# Exploring side-chain replacements in a minibinder for a PadR regulator

The target is a PadR family transcriptional regulator from Actinomycetes.

Target sequence: MRPDSRPALREPSYFVLAALLGGKLHGYAVIKRVAELSDGRVKLAAGSLYSVLDRLLGEGLVAAAGEEIVNGRARRYYRLTDEGRSVLAEEADRLARAARVVTDRLPRLGLLPGSPGHPSNVRIKPA

Starting binder: DNYEPLDAEEIAAIKRIMERYLLAAMKAGDDKRAEDVFYFYSEFDSYVKQGNQEGQARTASAFFRYIQ

Structure prediction before any mutation:
Amino acid sequence: MRPDSRPALREPSYFVLAALLGGKLHGYAVIKRVAELSDGRVKLAAGSLYSVLDRLLGEGLVAAAGEEIVNGRARRYYRLTDEGRSVLAEEADRLARAARVVTDRLPRLGLLPGSPGHPSNVRIKPA
Amino acid sequence: DNYEPLDAEEIAAIKRIMERYLLAAMKAGDDKRAEDVFYFYSEFDSYVKQGNQEGQARTASAFFRYIQ
């Protein structure tokens, strides 16, 4: 099946689903794990987290997984659904294939720094 | 009876302040503070969605005392 028959996950959605692979998490724990998994590239604001979770809940990729009262405040837990696991696995495979398209070809194209034939080795200075 | 209703601009401003403190606490590695601020946001936002003006005011006041 061609990947263009299913929309790609947006990056924040990808990392929220990935954060839940290890088990259910409450909201702040999701933000923390997403930042860890993305090496700080995805730092979700609280409002952004709730927007992403609402969408993933509506799509059936995430489900509520209970509540806990801590210091008088409710903490809702979230988990991956079976569909969420499948969608995440498919997207991870698509990304791996996309990455191989480039990484298999970079040495032959001379586009890596320091490769023979890299354009910087043949530049002619106008002045 | 001692709380004036917050308008939309005031609600948005309080949320922005909470988000700034959340980000700052995370950058500082102050996990307990970051978690506390996140749940102030969560509680405040819940009261906004409910239209609960007293809850909004109480939560905002508690948050501002917390960050003094």
């Amino acid at each position: 099946m061609r990947p263009d028959s299913r929309p790609a996950l947006r990056e924040p959605s990808y990392f929220v689903l990935a954060a839940l692979l290890g088990g259910k998490l409450h909201g702040y724990a999701v933000i923390k794990r997403v930042a860890e998994l993305s090496d700080g590239r995805v730092k979700l604001a609280a409002g952004s987290l709730y927007s992403v979770l609402d969408r993933l809940l509506g799509e059936g990729l995430v489900a509520a997984a209970g509540e806990e009262i801590v210091n008088g405040r409710a903490r809702r837990y979230y988990r991956l659904t079976d569909e969420g696991r499948s969608v995440l696995a498919e997207e991870a495979d698509r990304l791996a294939r996309a990455a191989r398209v480039v990484t298999d070809r970079l040495p032959r194209l001379g586009l890596l720094p320091g490769s023979p034939g890299h354009p910087s080795n043949v530049r002619i200075k106008p002045a | 009876d001692n709380y004036e209703p917050l308008d939309a601009e005031e609600i948005a401003a309080i949320k922005r302040i909470m988000e700034r403190y959340l980000l700052a606490a995370m950058k500082a590695g102050d996990d307990k503070r970051a978690e506390d601020v996140f749940y102030f946001y969560s509680e405040f936002d819940s009261y906004v969605k409910q239209g609960n003006q007293e809850g909004q005011a109480r939560t905002a006041s508690a948050f501002f005392r917390y960050i003094q």

Every structure and binding effect described here is a computer prediction, not a measurement.

## 1. Glu35→Met/Glu43→Phe

Both glutamates sit on the binder's second helix. Glu35 lies against the target's Tyr28 and forms a salt bridge with its Arg75, while Glu43 pairs with its Arg73.

This mutant weakens predicted affinity, so the starting design remains the running best. Met35 still touches Tyr28 and Phe43 rests on Arg73, but both salt bridges are gone. Nonpolar contact seems a poor substitute for charge pairing here.

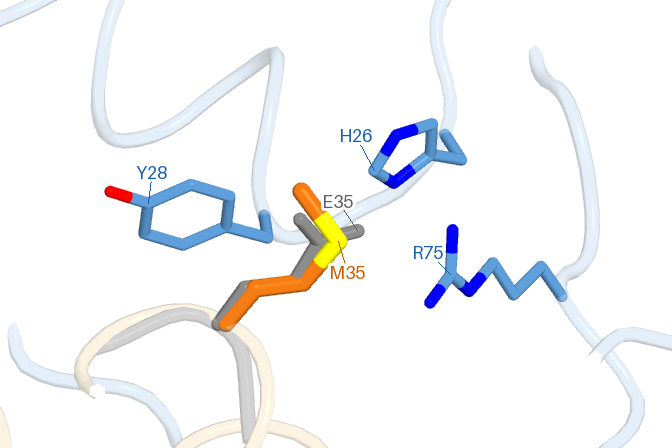
Glu35→Met beside target His26, Tyr28 and Arg75, with the old side chain gray, the new one orange and target residues blue. In every panel, a dashed line is a polar contact in that particular model; the discussion ignores those that don't recur across predictions.

## 2. Glu19→Lys/Asp31→Glu/Tyr39→Ile

On the first helix, Glu19 hydrogen-bonds to the backbone of target Ala46 and Gly47. On the second, Asp31 bonds to target Tyr28 and Lys32, and Tyr39 to target His26 and the Gly27 backbone.

The model says these replacements likely diminish binding sharply, and it finds no reliable pose. Lys19 is one suspect, since lysine cannot accept hydrogen bonds from backbone NH groups as a carboxylate can.

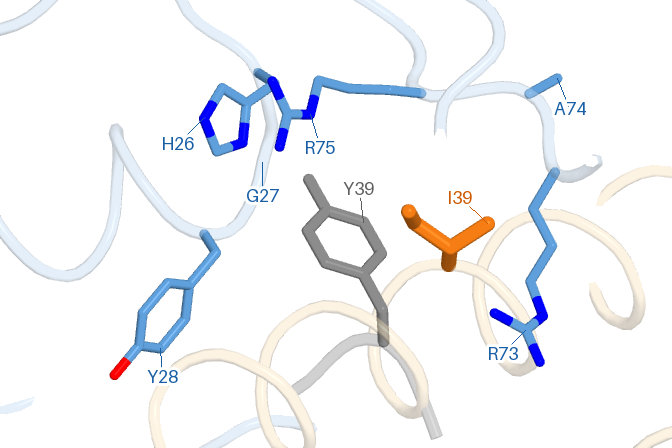
Tyr39→Ile near target His26, Gly27, Tyr28 and Arg75.

## 3. Glu35→Lys/Tyr39→Glu

The binder's Glu35 and Tyr39, a helical turn apart, both touch target Tyr28 and Arg75.

Predicted affinity goes far down, and the complex cannot be modelled with confidence. Reversing a charge beside Arg75 while removing a well-connected ring may be more than this interface can absorb.

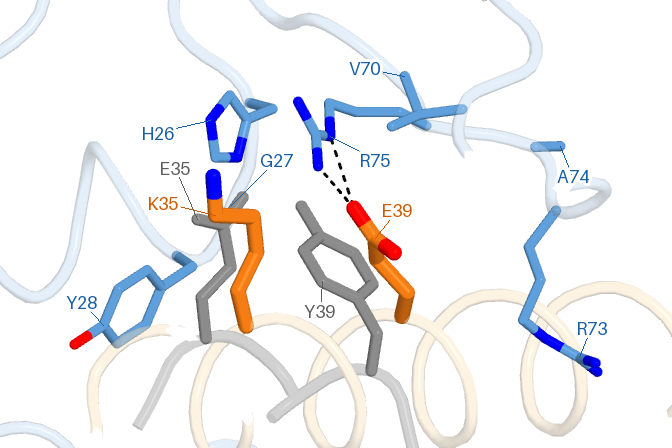
Tyr39→Glu and Glu35→Lys near target His26, Tyr28, Arg73 and Arg75.

## 4. Glu19→Asp/Ala34→Met/Phe38→Arg

Glu19 holds the target's backbone, and Ala34 sits against its Tyr28. Phe38, midway along the second helix, nestles among target Gly27, Tyr28, Ile31, Ala46, Leu49 and Tyr50.

This mutant is expected to be much less able to bind, and no dependable pose emerges. Burying arginine's charge in that largely hydrophobic pocket is a plausible cause, though three things change at once.

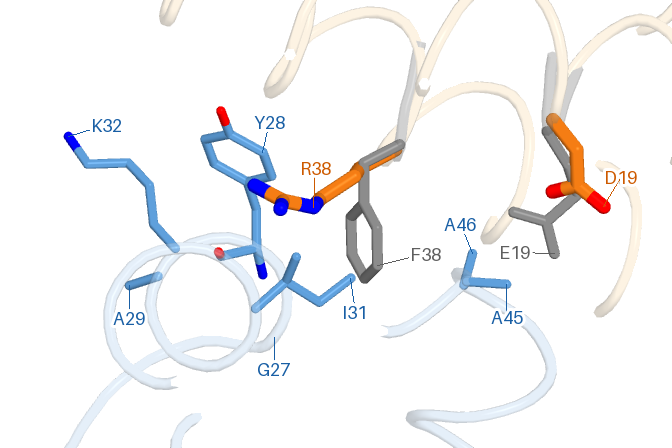
Phe38→Arg and Glu19→Asp, overlaid on the earlier design's pose, near target Tyr28, Ile31, Ala45 and Ala46.

## 5. Ser42→Asn/Glu43→Ser

The binder's Ser42 hydrogen-bonds to target Tyr50, and its neighbor Glu43 pairs with target Arg73.

Against the running best, this mutant is predicted to bind far more weakly. Asn42 touches Tyr50 without the hydrogen bond, and Ser43 makes no lasting contact. The binder's Asp36 picks up Arg73, apparently without making up for the losses.

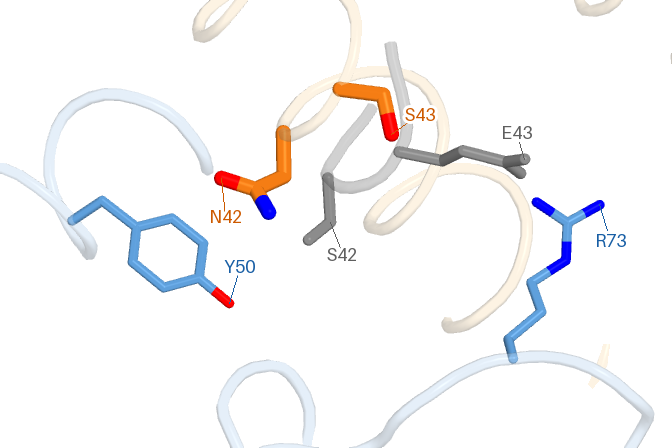
Ser42→Asn and Glu43→Ser with target Tyr50 and Arg73.

## 6. Leu22→Phe/Ser46→Phe

Leu22, on the first helix, touches only target Tyr28. Ser46, late in the second, has no stable partner.

The pair improves predicted affinity and becomes the running best. Phe22 spans target Tyr28, Ile31 and Ala45, while Phe46 lies against target Arg76. The binder's Leu23 also reaches Ala45 and its Lys49 pairs with target Asp54, although Met26 loses Ile31. The rings probably help by covering surface that the smaller side chains missed.

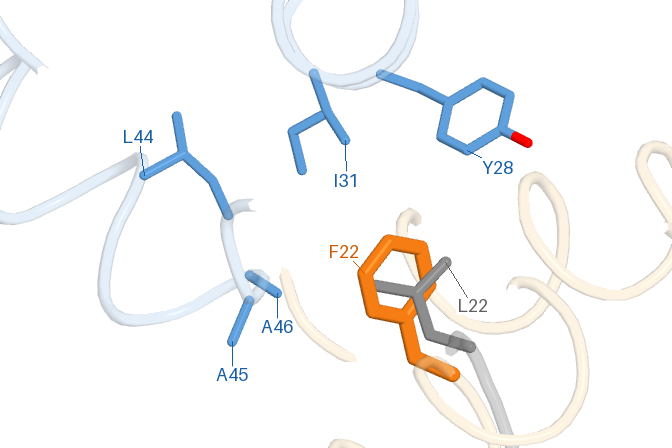
Leu22→Phe among target Tyr28, Ile31 and Ala45.

## 7. Glu19→Asp/Glu43→Asp

Glu19 still bonds to the backbone of target Ala46 and Gly47, but Glu43 has no consistent partner in the running best.

According to the model, shortening both acids likely enhances binding, and this mutant takes over as the running best. Asp19 keeps the backbone bonds, and Asp43 forms a salt bridge with target Arg76. Either that bridge or the lower flexibility of aspartate could explain the gain. Asp19 now also looks an unlikely culprit in mutant 4.

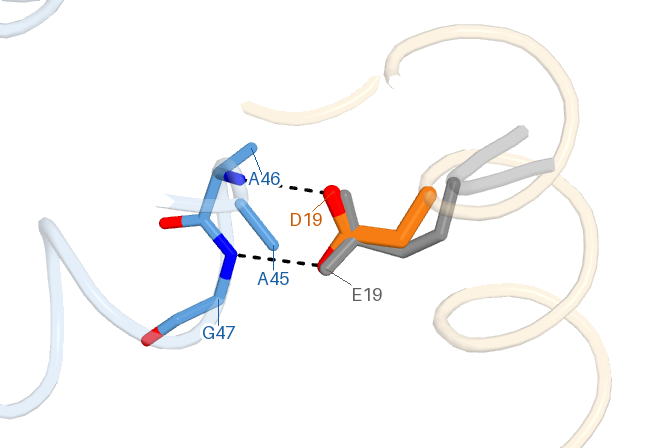
Glu19→Asp beside target Ala45, Ala46 and Gly47.

## 8. Tyr47→Ala/Gln53→Lys

Neither Tyr47, on the binder's second helix, nor Gln53, on its third, has a regular contact with the target.

Predicted affinity stays about the same, and the running best stands. The new side chains do not engage the target either, which probably explains the indifference.

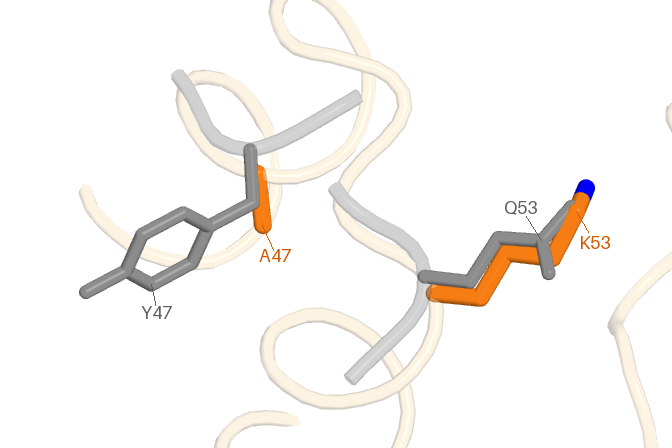
Tyr47→Ala and Gln53→Lys, with no target residue close enough to draw.

## 9. Asp19→Ser/Phe22→Tyr/Asp43→Ser

Asp19 grips the target's backbone, Phe22 covers its Tyr28, Ile31 and Ala45, and Asp43 pairs with its Arg76.

These replacements are thought to leave the binder far less able to bind, with no trustworthy pose. Two interacting carboxylates disappear and a hydroxyl is added at a mostly nonpolar patch. Any of these could contribute.

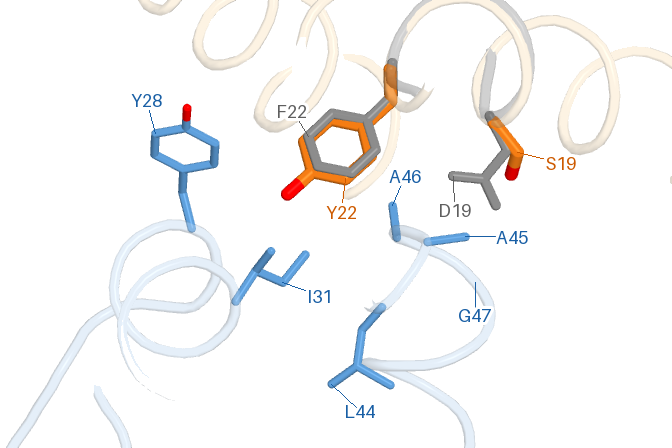
Phe22→Tyr and Asp19→Ser, overlaid on the earlier design's pose, near target Tyr28, Ile31, Ala45 and Gly47.

## 10. Asp19→Asn/Leu23→Pro/Phe40→Tyr

Asp19 and Leu23, on the first helix, both touch target Ala45. Phe40, on the second, rests on target Arg73.

Compared with the running best, the mutant binds much more weakly in the model. Asn19 loses the backbone bonds and only grazes Ala45, Pro23 loses contact, and the Asp43 salt bridge disappears. Tyr40 keeps Arg73. The trouble probably lies in the first helix, which loses an acid and gains a helix-breaking proline.

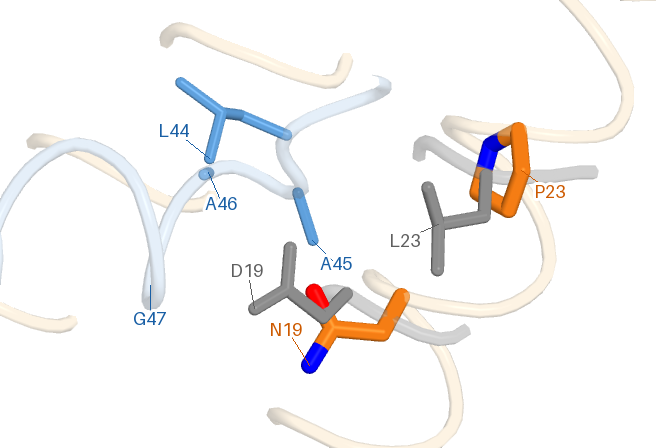
Asp19→Asn and Leu23→Pro near target Leu44, Ala45, Ala46 and Gly47.

## 11. Phe22→Leu/Asp45→Leu

The binder's Phe22 bridges target Tyr28, Ile31 and Ala45, while its Asp45 just brushes target Tyr50.

This combination greatly weakens predicted affinity. Both leucines make only glancing contacts, the binder's Leu23 leaves Ala45, and Asp19 loses its bond to target Gly47. The ring at position 22 may help seat the first helix, though Leu45 could share the blame.

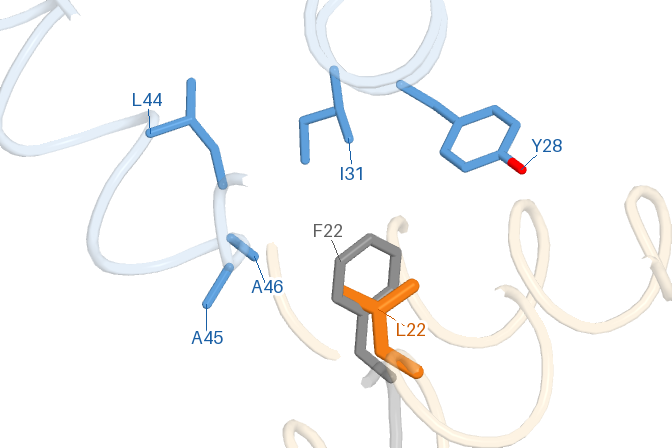
Phe22→Leu near target Tyr28, Ile31, Ala45 and Ala46.

## 12. Asp31→Glu/Tyr39→Glu

Asp31 bonds to target Tyr28 and Lys32. Tyr39 now touches target His26, Tyr28, Arg73 and Arg75, with several hydrogen bonds.

The model suggests little or no effect on binding, so the running best is unchanged. Glu31 preserves the hydrogen bond and salt bridge, while Glu39 touches only Arg73. Tyr39 seems to contribute less than its many contacts imply.

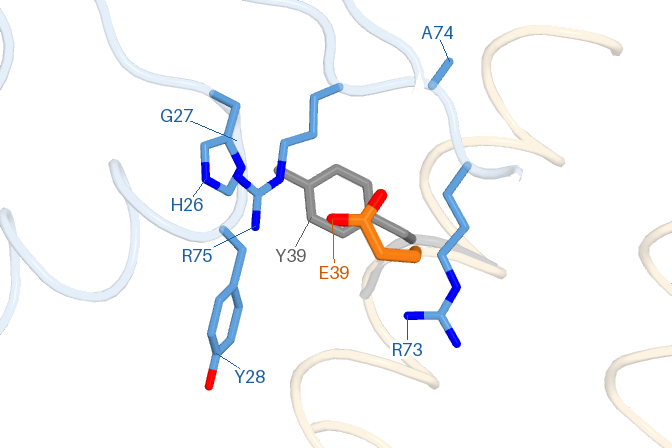
Tyr39→Glu near target His26, Tyr28, Arg73 and Arg75.

## 13. Glu35→Lys/Asp45→Glu

The binder's Glu35 touches target Tyr28 and pairs with Arg75, and its Asp45 skims target Tyr50.

Predicted affinity holds roughly level, and neither replacement is kept. Lys35 still lies on Tyr28 but sits near the positive Arg75, and Glu45 approaches the negative target Asp54. The contacts do not explain why these like charges cost so little. Both replacements from mutant 3 have now been tolerated separately, perhaps because the improved interface is more forgiving.

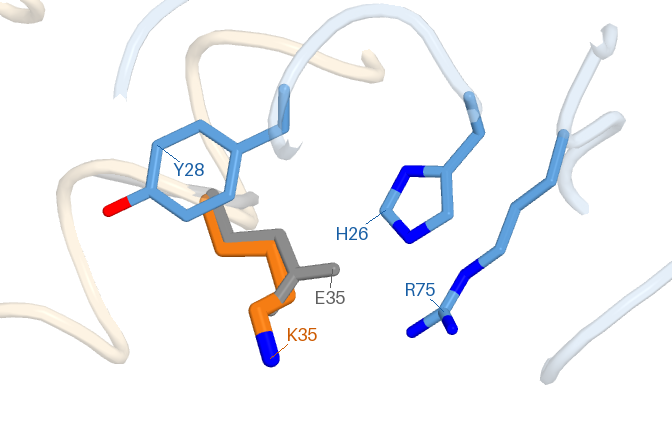
Glu35→Lys near target His26, Tyr28 and Arg75.

## 14. Glu35→Met/Phe38→Met/Lys49→His

Along the second helix, Glu35 pairs with target Arg75, Phe38 fills the hydrophobic pocket, and Lys49 pairs with target Asp54.

The mutant is expected to be far less able to bind. Met38 keeps most pocket contacts but misses target Ala46. Both salt bridges vanish, and the binder's Asp45 sits near Asp54. Since Glu35 has just proved replaceable, the lost ring or the lost Lys49 bridge is the likelier cause.

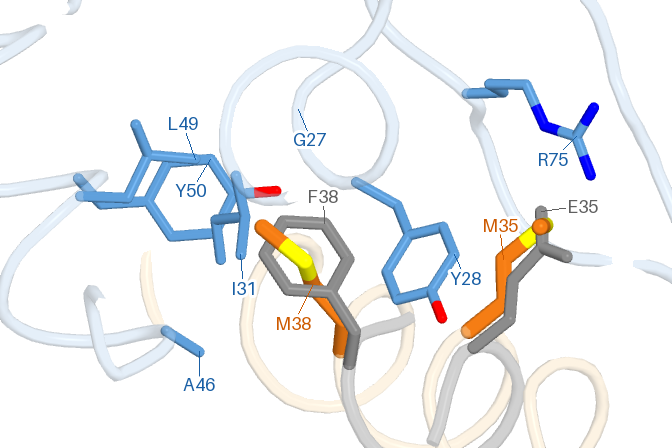
Phe38→Met and Glu35→Met near target Tyr28, Ile31, Leu49, Tyr50 and Arg75.

## 15. Glu35→Arg/Tyr39→Gly

Glu35 and Tyr39 both lie against target Tyr28 and Arg75, and Tyr39 also reaches target His26.

This mutant and the running best are predicted to bind about equally, so nothing is carried forward. Arg35 retains Tyr28, Gly39 has only a faint contact with target Arg73, and the binder's Asp43 switches from Arg76 to Arg73. Neither original side chain appears essential at this stage.

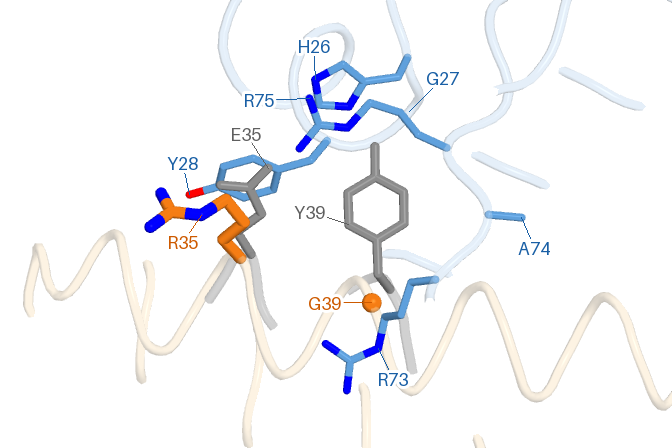
Tyr39→Gly and Glu35→Arg near target His26, Tyr28, Arg73 and Arg75.

## 16. Ile14→Thr/Tyr39→Gly/Asp45→His

Ile14, on the first helix, has no settled contact with the target. Tyr39 bonds around target His26, and Asp45 grazes target Tyr50.

Together, the replacements improve predicted affinity and give a new running best. Thr14 stays off the target, Gly39 only brushes Arg73, and Asp43 loses its bridge to Arg76. His45, however, settles against Tyr50. That contact, along with removing an acid near target Asp54, may account for the gain, but no mutant tests it alone.

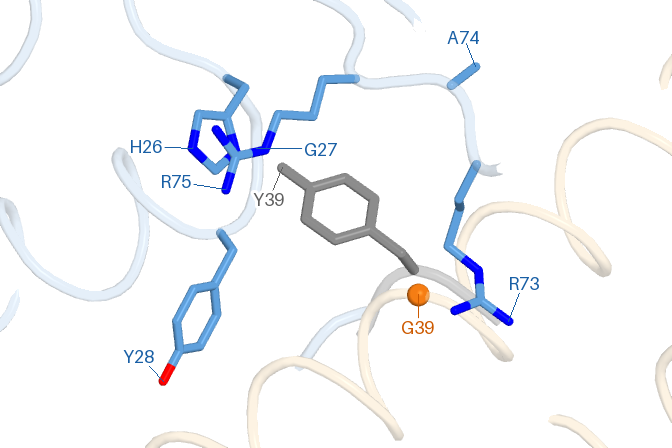
Tyr39→Gly near target His26, Tyr28, Arg73 and Arg75.

## 17. Glu35→Phe/Phe38→Arg/Phe46→Tyr

Glu35 pairs with target Arg75, Phe38 occupies the pocket, and Phe46 lies against target Tyr50 and Arg76.

By the model's account, this set likely diminishes binding severely, leaving no credible pose. As in mutant 4, arginine at position 38 is the leading suspect, because a nonpolar pocket offers little to offset its charge.

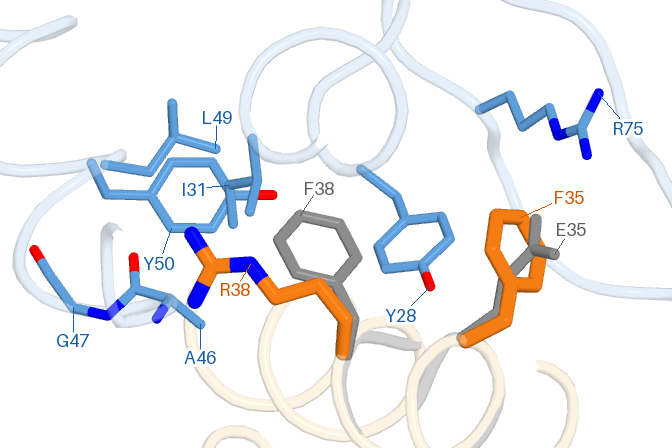
Glu35→Phe and Phe38→Arg, overlaid on the earlier design's pose, near target Tyr28, Ile31, Tyr50 and Arg75.

## 18. Met26→Phe/Ala34→Phe

Met26 and Ala34 meet target Tyr28 from the binder's first and second helices, respectively.

Predicted affinity drops steeply. Phe26 turns to target Ile31 and Lys43, while Phe34 touches Tyr28 and Lys32. The binder's Phe22 loses Tyr28, and Asp31 loses its hydrogen bond to it. Two extra rings probably crowd an already snug site.

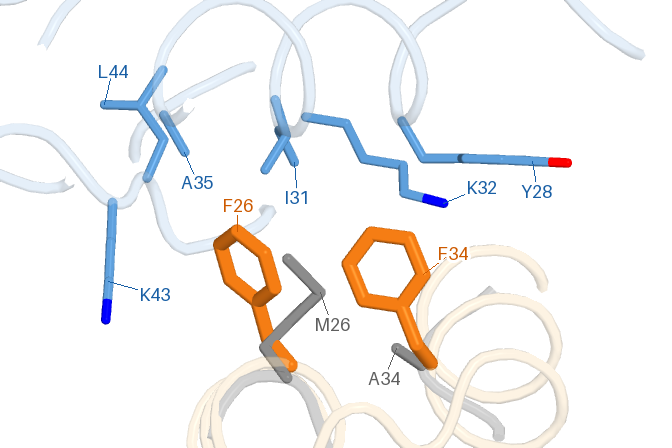
Met26→Phe and Ala34→Phe near target Tyr28, Ile31, Lys32 and Lys43.

## 19. Asp19→Trp/Phe22→Tyr/Met26→Gln

All three sit on the first helix. Asp19 bonds to the target's backbone, while Phe22 and Met26 lie against its Tyr28.

The mutant is thought to be much less able to bind, and its pose is uncertain. Tryptophan cannot reproduce the carboxylate's bonds, and the other replacements make a hydrophobic face more polar, so several causes are plausible.

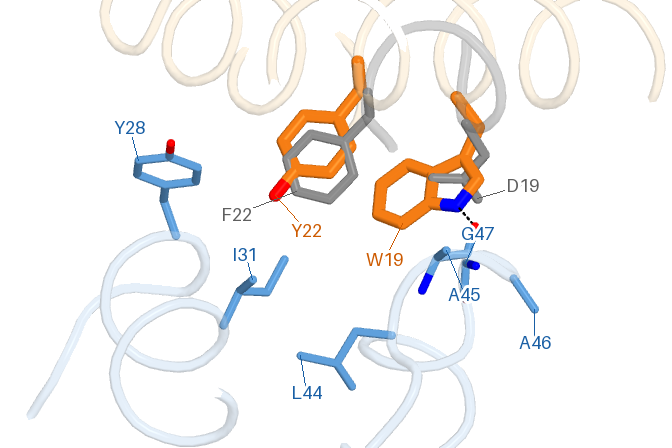
Asp19→Trp and Phe22→Tyr near target Tyr28, Ile31, Ala45, Ala46 and Gly47.

## What this target wants from a binder

The best design overall is mutant 16, which carries Ile14→Thr/Glu19→Asp/Leu22→Phe/Tyr39→Gly/Glu43→Asp/Asp45→His/Ser46→Phe. It has a confidently modelled interface and is predicted to bind far better than the starting design.

Final binder: DNYEPLDAEEIAATKRIMDRYFLAAMKAGDDKRAEDVFGFYSDFHFYVKQGNQEGQARTASAFFRYIQ

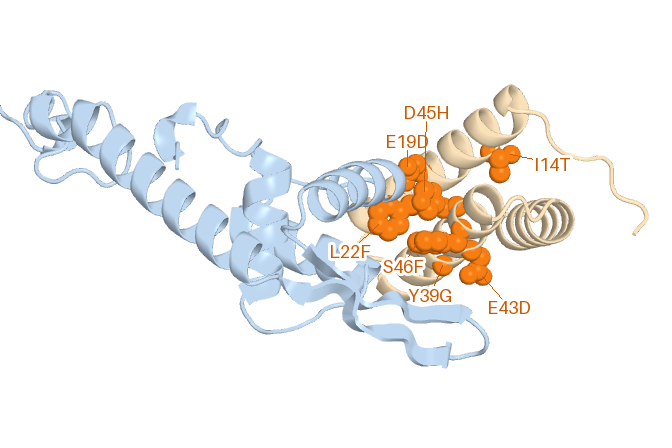
The final complex, with the target pale blue, the binder pale orange and side chains that differ from the start as orange spheres.

The predictions favor an aromatic center, with binder Phe38 in the pocket between target Tyr28 and Tyr50, and Phe22 across target Tyr28, Ile31 and Ala45. They also favor an acid at position 19 to bond with the backbone of target Ala46 and Gly47. Every mutant lacking that acid or Phe38 fares far worse in the model, although each carries other replacements too.

Around target Tyr28, the preferred design keeps a flexible Met26, a small Ala34 and an acid at 31 that also reaches target Lys32. Around target Tyr50, it combines a hydrogen bond from Ser42 with the rings of Tyr41, His45 and Phe46. Asp43 and Lys49 complement the target's Arg73 and Asp54. Once the rest is improved, binder positions 35 and 39 tolerate very different side chains, and 47 and 53 seem to matter little.

The predictions argue against putting charge in the Phe38 pocket, crowding target Tyr28 with extra rings, or disrupting the first helix's binding face with proline or with polar side chains at 22 and 26.